# Nanobody replacements against prophage pi2 protein 38

The target was prophage pi2 protein 38 from Carnobacteriaceae.

Target sequence: MSKKKLIFDTVKSLGIEISYNQSTSDTLPKIVYSFVSSRSTRLSNKKHDKHVRYQLMYYAQQALDVETDVNLLAIENALEEAGLLTTDWMEISDIDSDSELGYFDYLIEVI

Starting nanobody, numbered sequentially along the chain: QVQLQESGGGLVQAGGSLRLSCAASGTSFPFAFMGWYRQAPGKERELVAGIYISGNTDYADSVKGRFTISRDNAKNTVYLQMNSLKPEDTAVYYCAVRRIGGPADSEENYYWGQGTQVTVSS

In silico complex, binder last:
């Protein structure tokens, strides 16, 4: 199973709206995830250990506490239980656009 | 060692109401999914209502508008409010919960209650 599909299935199992590259729904909260990079190491001049990185943007209607929010914690836990490695959640603080439009943005990466 | 305690079943007249409860113990973190299934004599077990950790819900077509599922994450408890009950709602109702993580289609991630009888008389 590709990492792309595993991320989608894992988040979907929590009942959270998720789409790739662009939102397909006005529903909040929702996740839009995208490919970031691929990196390989070489062994005996052949590619080995391909590492694919994705980012997940979580859009919320209210400001969240990244240390305690049930959905943010559930996403991180579910991804890790699926065998994926994650970064910590990052709060994206763009007061001029997202809070005026009713969005609050949070980012986690799968590495 | 998740344990499920169901309550609220019984006998009720058609048009009446019942509220089922299922409390989970043995873990402090909320479940990814909590729900109610039912099995009538001679029929396959079917999903009646489910609620995800996100708050999103699924209902069987036969109960939409009559049944309401809710959950209390602090108590690790799921509720099913059943209104306008019909004789065809008669079944054993099973609480089911799915832990966070692992494949969603894996039976190993599910915990089941013992079932509670709901009987709707005409």
């Amino acid at each position: 199973m590709s990492k792309k599909k595993l991320i989608f299935d894992t988040v979907k199992s929590l009942g959270i709206e998720i789409s790739y590259n662009q939102s397909t729904s006005d529903t909040l909260p929702k996740i839009v995830y995208s490919f970031v990079s691929s990196r390989s190491t070489r062994l005996s001049n052949k590619k080995h250990d391909k590492h694919v990185r994705y980012q997940l943007m979580y859009y919320a209607q209210q400001a969240l506490d990244v240390e305690t929010d049930v959905n943010l914690l559930a996403i991180e836990n579910a991804l890790e239980e699926a065998g994926l490695l994650t970064t910590d959640w990052m709060e994206i603080s763009d007061i001029d656009s997202d809070s005026e439009l009713g969005y609050f943005d949070y980012l986690i990466e799968v590495i | 060692q998740v344990q499920l305690q169901e309550s609220g079943g019984g006998l009720v007249q058609a048009g009446g109401s019942l509220r089922l409860s299922c409390a989970a113990s043995g873990t402090s973190f909320p479940f990814a999914f909590m729900g109610w299934y039912r099995q009538a004599p001679g029929k396959e077990r079917e999903l009646v209502a489910g609620i995800y950790i996100s708050g999103n819900t699924d209902y069987a077509d036969s109960v939409k508008g009559r049944f309401t599922i809710s959950r209390d994450n602090a108590k690790n408890t799921v509720y099913l409010q059943m209104n306008s009950l019909k004789p065809e709602d008669t079944a054993v109702y099973y609480c089911a919960v799915r832990r966070i993580g692992g494949p969603a289609d894996s039976e190993e991630n599910y915990y089941w209650g013992q079932g509670t009888q709901v009987t709707v008389s005409s």

All structures and binding effects here were predicted by computation, and none was measured in an experiment.

## Leucine in place of Ser54, glutamine in place of Asn56

In the binder's CDR2, Ser54 hydrogen-bonded to the backbone of target Leu14 and Gly15, and Asn56 to that of Gly15. This candidate was predicted to bind worse than the starting design, which was kept. No reliable pose emerged. Leucine cannot make serine's side-chain hydrogen bonds, but either replacement could have been responsible.

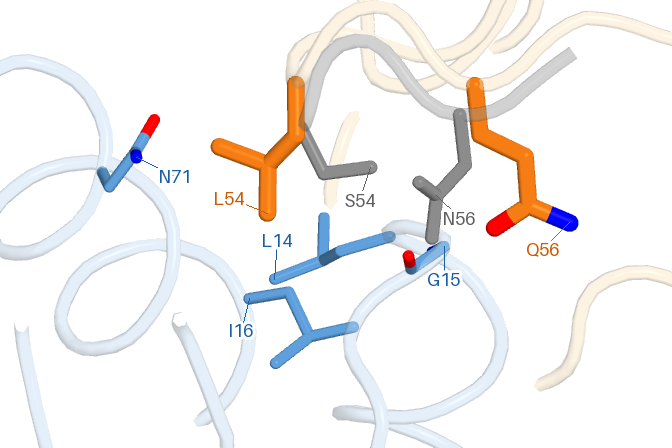
Leu54 and Gln56 near target Leu14 and Gly15, with old side chains gray, new ones orange and target residues blue. In every panel, a dashed line is a polar contact in that particular model; the text goes by what most predictions agree on, which may be fewer bonds.

## Glutamine in place of Tyr52, valine in place of Ile53

Binder Tyr52 lay against target Ser13, Leu14 and Gly15, and its CDR2 neighbor Ile53 against target Leu14, Val70 and Ala74. The pair seemed unfavorable to predicted binding and was dropped. The binder's placement became uncertain, perhaps because the smaller side chains covered less nonpolar surface.

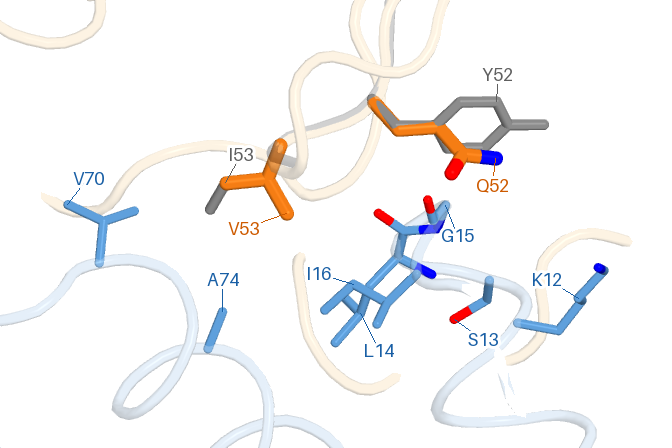
Gln52 and Val53, overlaid on the earlier pose, near target Leu14, Gly15 and Val70.

## Glycine in place of Ile53, glutamate in place of Arg98

Binder Ile53 touched the target's nonpolar patch around Leu14, while Arg98 in CDR3 hydrogen-bonded to the backbone of target Ser13. These replacements weakened the modeled interaction and were discarded. No clear pose remained. Glycine offers no side chain and glutamate cannot donate arginine's hydrogen bond, so both may have contributed.

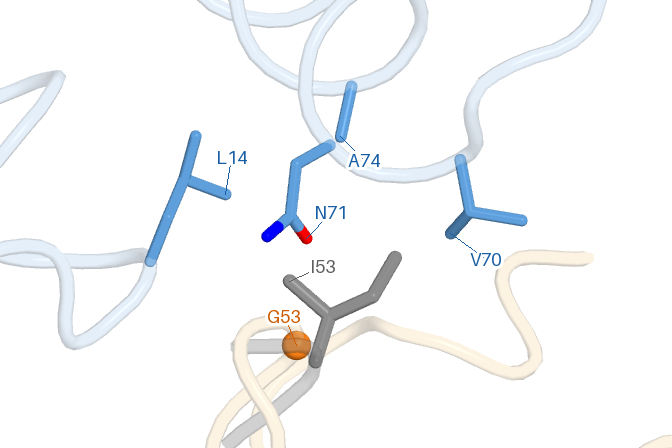
Gly53, overlaid on the earlier pose, near target Leu14, Val70 and Ala74.

## Threonine in place of Gly102

Gly102 in the binder's CDR3 had no lasting target contact. Threonine was predicted to favor binding, and this candidate became the best design so far. Thr102 only grazed target Ser13, but binder Ile100 gained contact with target Leu14. Replacing a flexible glycine may have steadied the loop.

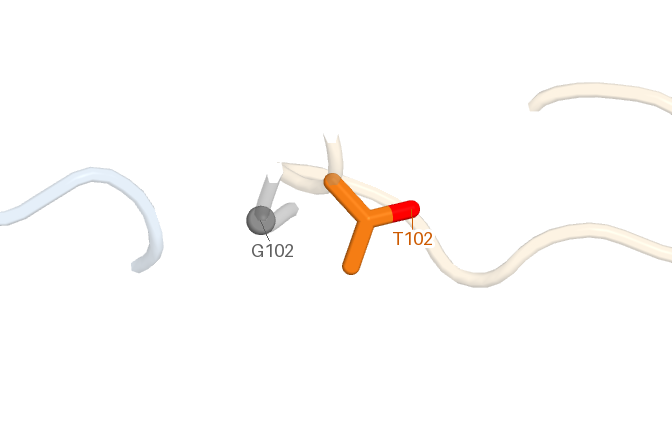
Threonine in place of Gly102, with no target residue close enough to draw.

## Glutamine in place of Phe29, lysine in place of Ile100

Phe29 in CDR1 rested on target Leu73, Ala74 and Asn77, and binder Ile100 on target Leu14, Ala74 and Ala78. When the pair was modeled, the complex was greatly destabilized, and neither was kept. The pose was unresolved. Polar side chains probably suited this largely nonpolar helical surface poorly.

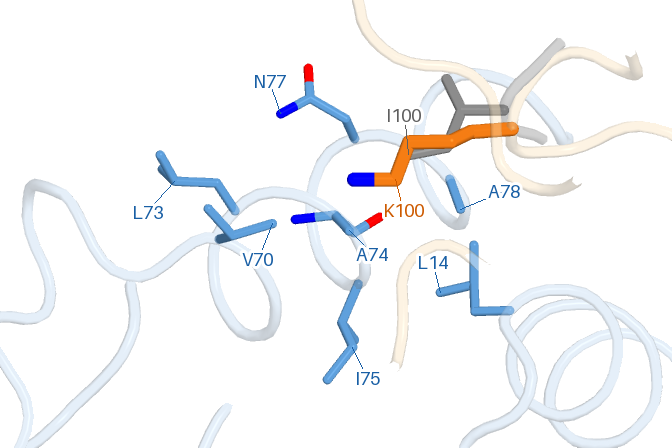
Lys100, overlaid on the earlier pose, near target Leu14, Ala74 and Ala78.

## Glutamine in place of Ser54

Binder Ser54 hydrogen-bonded to target Leu14 and Gly15, where a helix gave way to a loop. The candidate was a far worse predicted binder than the best design so far. It had no dependable pose, suggesting that the longer side chain could not reproduce serine's close backbone contacts in this setting.

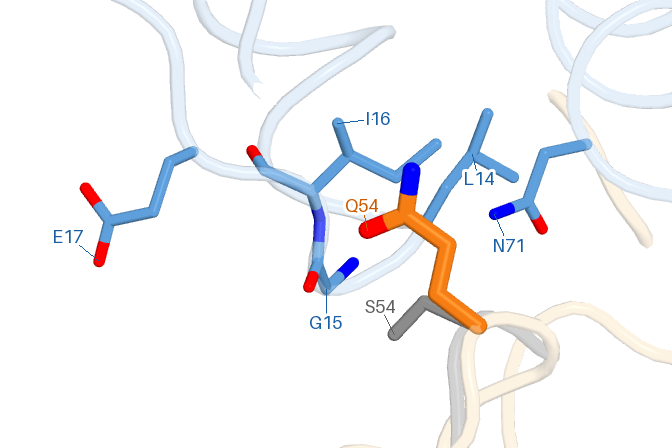
Gln54, overlaid on the earlier pose, near target Leu14, Gly15 and Asn71.

## Tyrosine in place of Arg98

Binder Arg98 donated a hydrogen bond to the backbone of target Ser13. Placed in the best design so far, tyrosine seemed highly unfavorable to computed binding and was set aside. Its contacts could not be established. CDR3, as it then stood, may have positioned the rigid ring poorly.

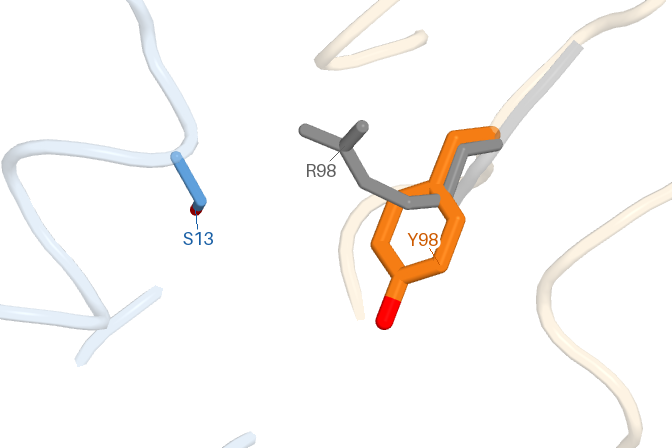
Tyr98, overlaid on the earlier pose, near target Ser13.

## Glutamine in place of both Ser54 and Ala104

Binder Ser54 held the target backbone at Leu14 and Gly15, whereas Ala104 in CDR3 had no consistent partner. The pair sharply weakened the predicted interaction and was not adopted. No trustworthy pose was found. Gln54 alone had fared similarly and could have explained the loss.

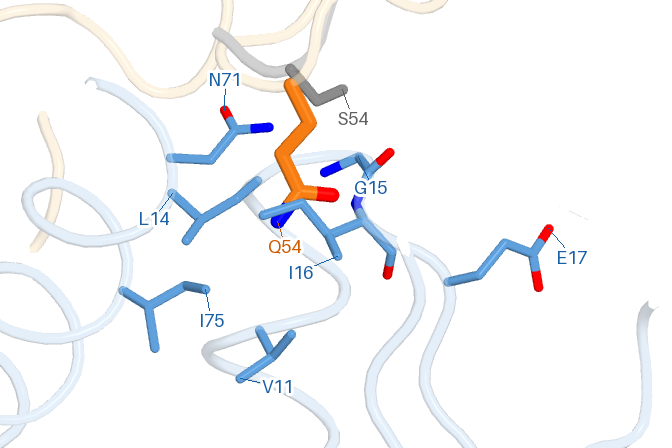
Gln54 from the paired replacement, overlaid on the earlier pose, near target Leu14, Gly15 and Asn71.

## Glutamate in place of Ser54, valine in place of Ile100

Binder Ser54 bonded to the target backbone, and binder Ile100 touched target Leu14, Ala74 and Ala78. The combination was very unfavorable for modeled binding and was dropped. The pose was indeterminate. A negative charge near backbone carbonyl oxygens and valine's shorter reach were both plausible causes.

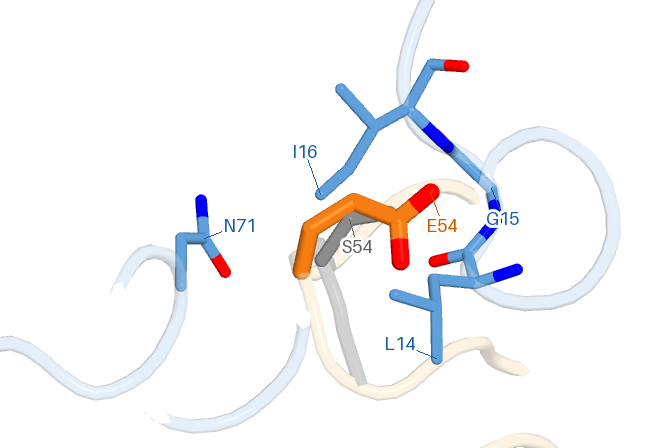
Glu54, overlaid on the earlier pose, near target Leu14 and Gly15.

## Glutamine in place of Ser54, serine in place of Asn56

Both original binder residues hydrogen-bonded to the backbone of target Gly15. When these replacements were modeled, the complex was strongly destabilized, so the best design so far stood. No settled pose appeared. Shortening residue 56 evidently did not compensate for lengthening residue 54.

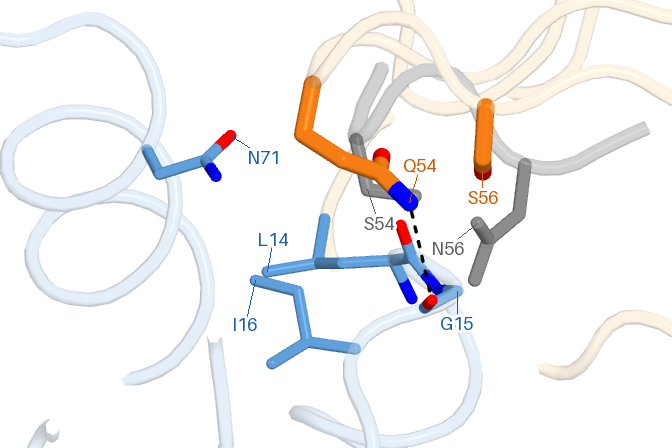
Gln54 and Ser56 near target Leu14, Gly15 and Asn71.

## Lysine in place of Arg98, serine in place of Gly101

Binder Arg98 bonded to target Ser13, and binder Gly101 brushed target Ala78, Glu81 and Ala82. The candidate was predicted to bind about as well as the best design so far, which was retained. The pose was different, however. Lys98 hydrogen-bonded to target Ser34 and lay against Phe35 and Val36, while Ser101 made a backbone hydrogen bond to target Tyr59. The tie therefore said little about the original site.

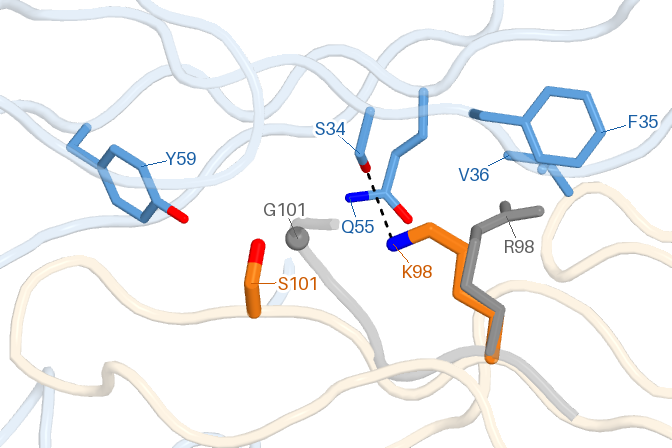
Lys98 and Ser101 near target Ser34, Phe35 and Tyr59, with the old binder overlaid on the new pose.

## Aspartate in place of Ile100, valine in place of Thr102

Binder Ile100 covered target Leu14, Ala74 and Ala78, while binder Thr102 lightly touched target Ser13. The pair seemed severely unfavorable to predicted binding and was discarded. No firm pose emerged. Burying a charge on the nonpolar patch was a likely cost, though valine's share was unknown.

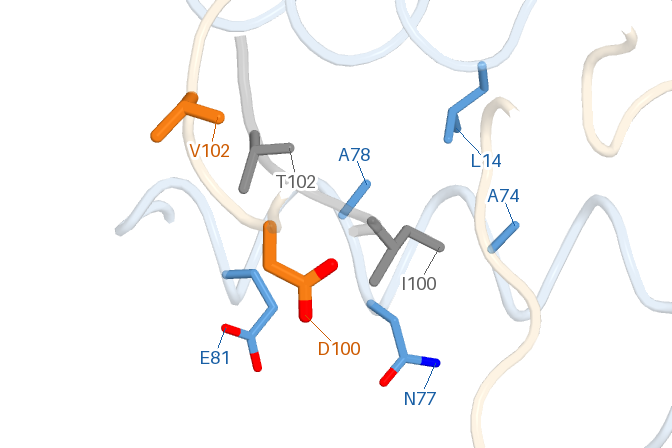
Asp100 and Val102, overlaid on the earlier pose, with target Leu14, Ala74 and Ala78.

## Tyrosine in place of Arg98, proline in place of Arg99

Binder Arg98 bonded to the backbone of target Ser13, and binder Arg99 had no regular target contact. Together the replacements strengthened the predicted interaction and joined Thr102 in the best design so far.

Tyr98 preserved the hydrogen bond and also leaned against Ser13. Backbone hydrogen bonds appeared from binder Thr102 to target Ser13 and from binder Ala104 to target Asp9. Pro99 made no lasting contact, yet tyrosine had fared badly without it, so proline probably shaped the loop to accommodate the ring.

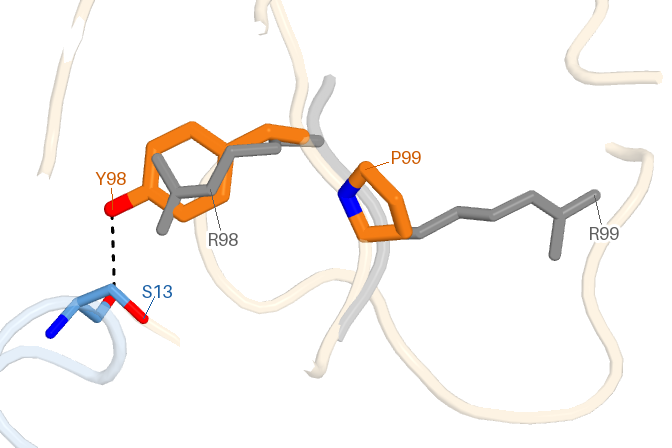
Tyr98 and Pro99 with target Ser13.

## Glutamine in place of both Ser54 and Ala104, alongside Tyr98 and Pro99

Binder Ser54 still bonded to target Leu14 and Gly15, and binder Ala104 now to target Asp9. This time the pair was favorable for predicted binding and was carried forward.

The pose shifted. Gln54 hydrogen-bonded to target Asn71 and the Leu14 backbone and rested on Val70 and Ala74, bridging two helices. Gln104 lay against target Lys12 and Ser13. Binder Ala32 and Gly101 gained contacts with Ser13, binder Asn56 bonded to Asn71, and binder Phe29 left target Leu73, Ala74 and Asn77. The altered CDR3 may have allowed an orientation that suited glutamine's reach, although neither glutamine's contribution was isolated.

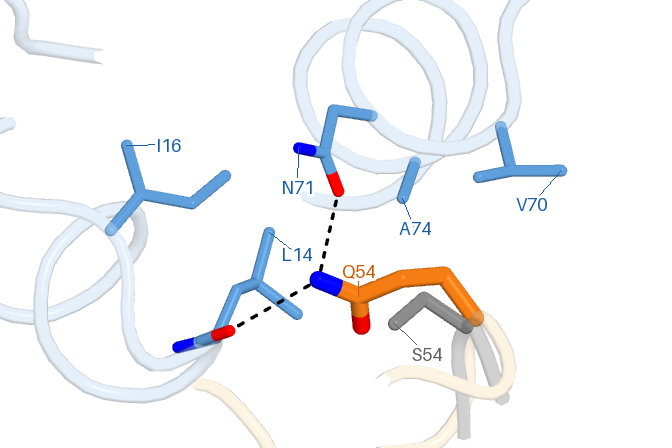
Gln54 near target Leu14, Val70, Asn71 and Ala74, with the old binder overlaid on the new pose.

## Valine in place of both Ala32 and Ile100

Ala32 in CDR1 touched target Ser13, and binder Ile100 touched target Ala78. When both valines were modeled, the complex was greatly destabilized, and neither was kept. The binder could not be placed reliably. Crowding at position 32 or lost reach at position 100 could have been responsible.

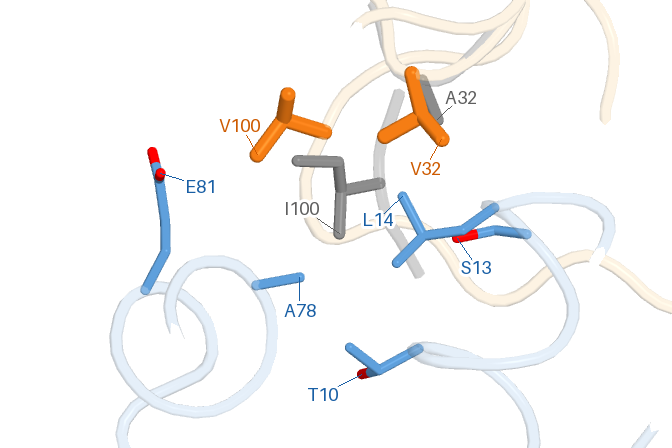
Val32 and Val100, overlaid on the earlier pose, near target Ser13 and Ala78.

## Serine in place of Gly101

Binder Gly101 made a backbone hydrogen bond to target Ser13. The candidate was predicted to bind far worse than the best design so far and gave no convincing pose. This loop arrangement may have needed glycine's small size or backbone freedom, since the earlier tie involving Ser101 had used a different pose.

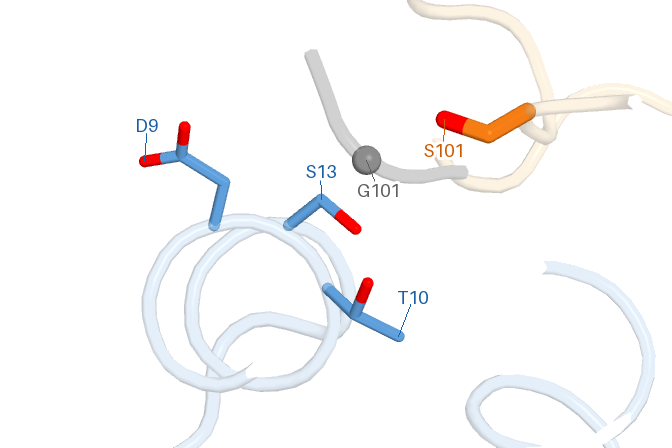
Ser101, overlaid on the earlier pose, near target Asp9, Thr10 and Ser13.

## The resulting design and what the predictions favored

The best design overall carried Gln54, Tyr98, Pro99, Thr102 and Gln104. It was predicted to bind far better than the start, with a confidently modeled interface.

Final sequence: QVQLQESGGGLVQAGGSLRLSCAASGTSFPFAFMGWYRQAPGKERELVAGIYIQGNTDYADSVKGRFTISRDNAKNTVYLQMNSLKPEDTAVYYCAVYPIGTPQDSEENYYWGQGTQVTVSS

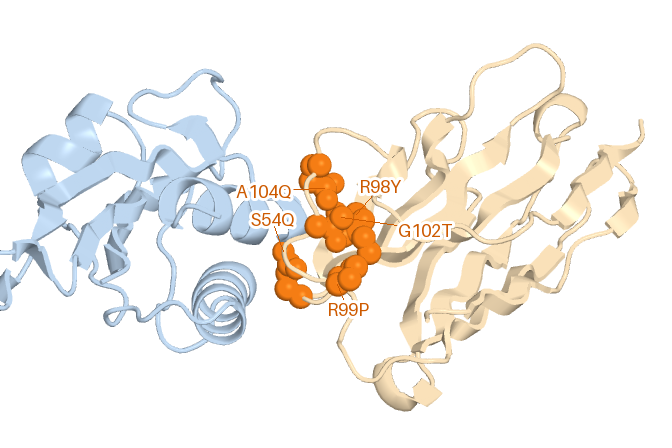
The whole final complex, with the target pale blue, the binder pale orange and changed side chains as orange spheres.

The predictions favored a binder that gripped the target's helix end at Ser13 to Gly15 and the helical face from Val70 to Ala78. Around target Ser13, they favored an aromatic hydrogen-bond donor at binder position 98, supported by Pro99, with small residues at 32 and 101 and threonine at 102. Binder Tyr52 covered target Leu14 and Gly15, Pro103 met target Asp9, and Gln104 reached target Lys12. On the other helix, neutral amides at binder positions 54 and 56 bonded to target Asn71, and nonpolar Ile100 met target Ala78.

The predictions argued against serine at 101 in this pose and, from paired replacements only, against charging or shortening Ile100 or trimming Tyr52 and Ile53. They also warned against separating replacements from their context: Tyr98 was favored only with Pro99, and the two glutamines only once that pair was present.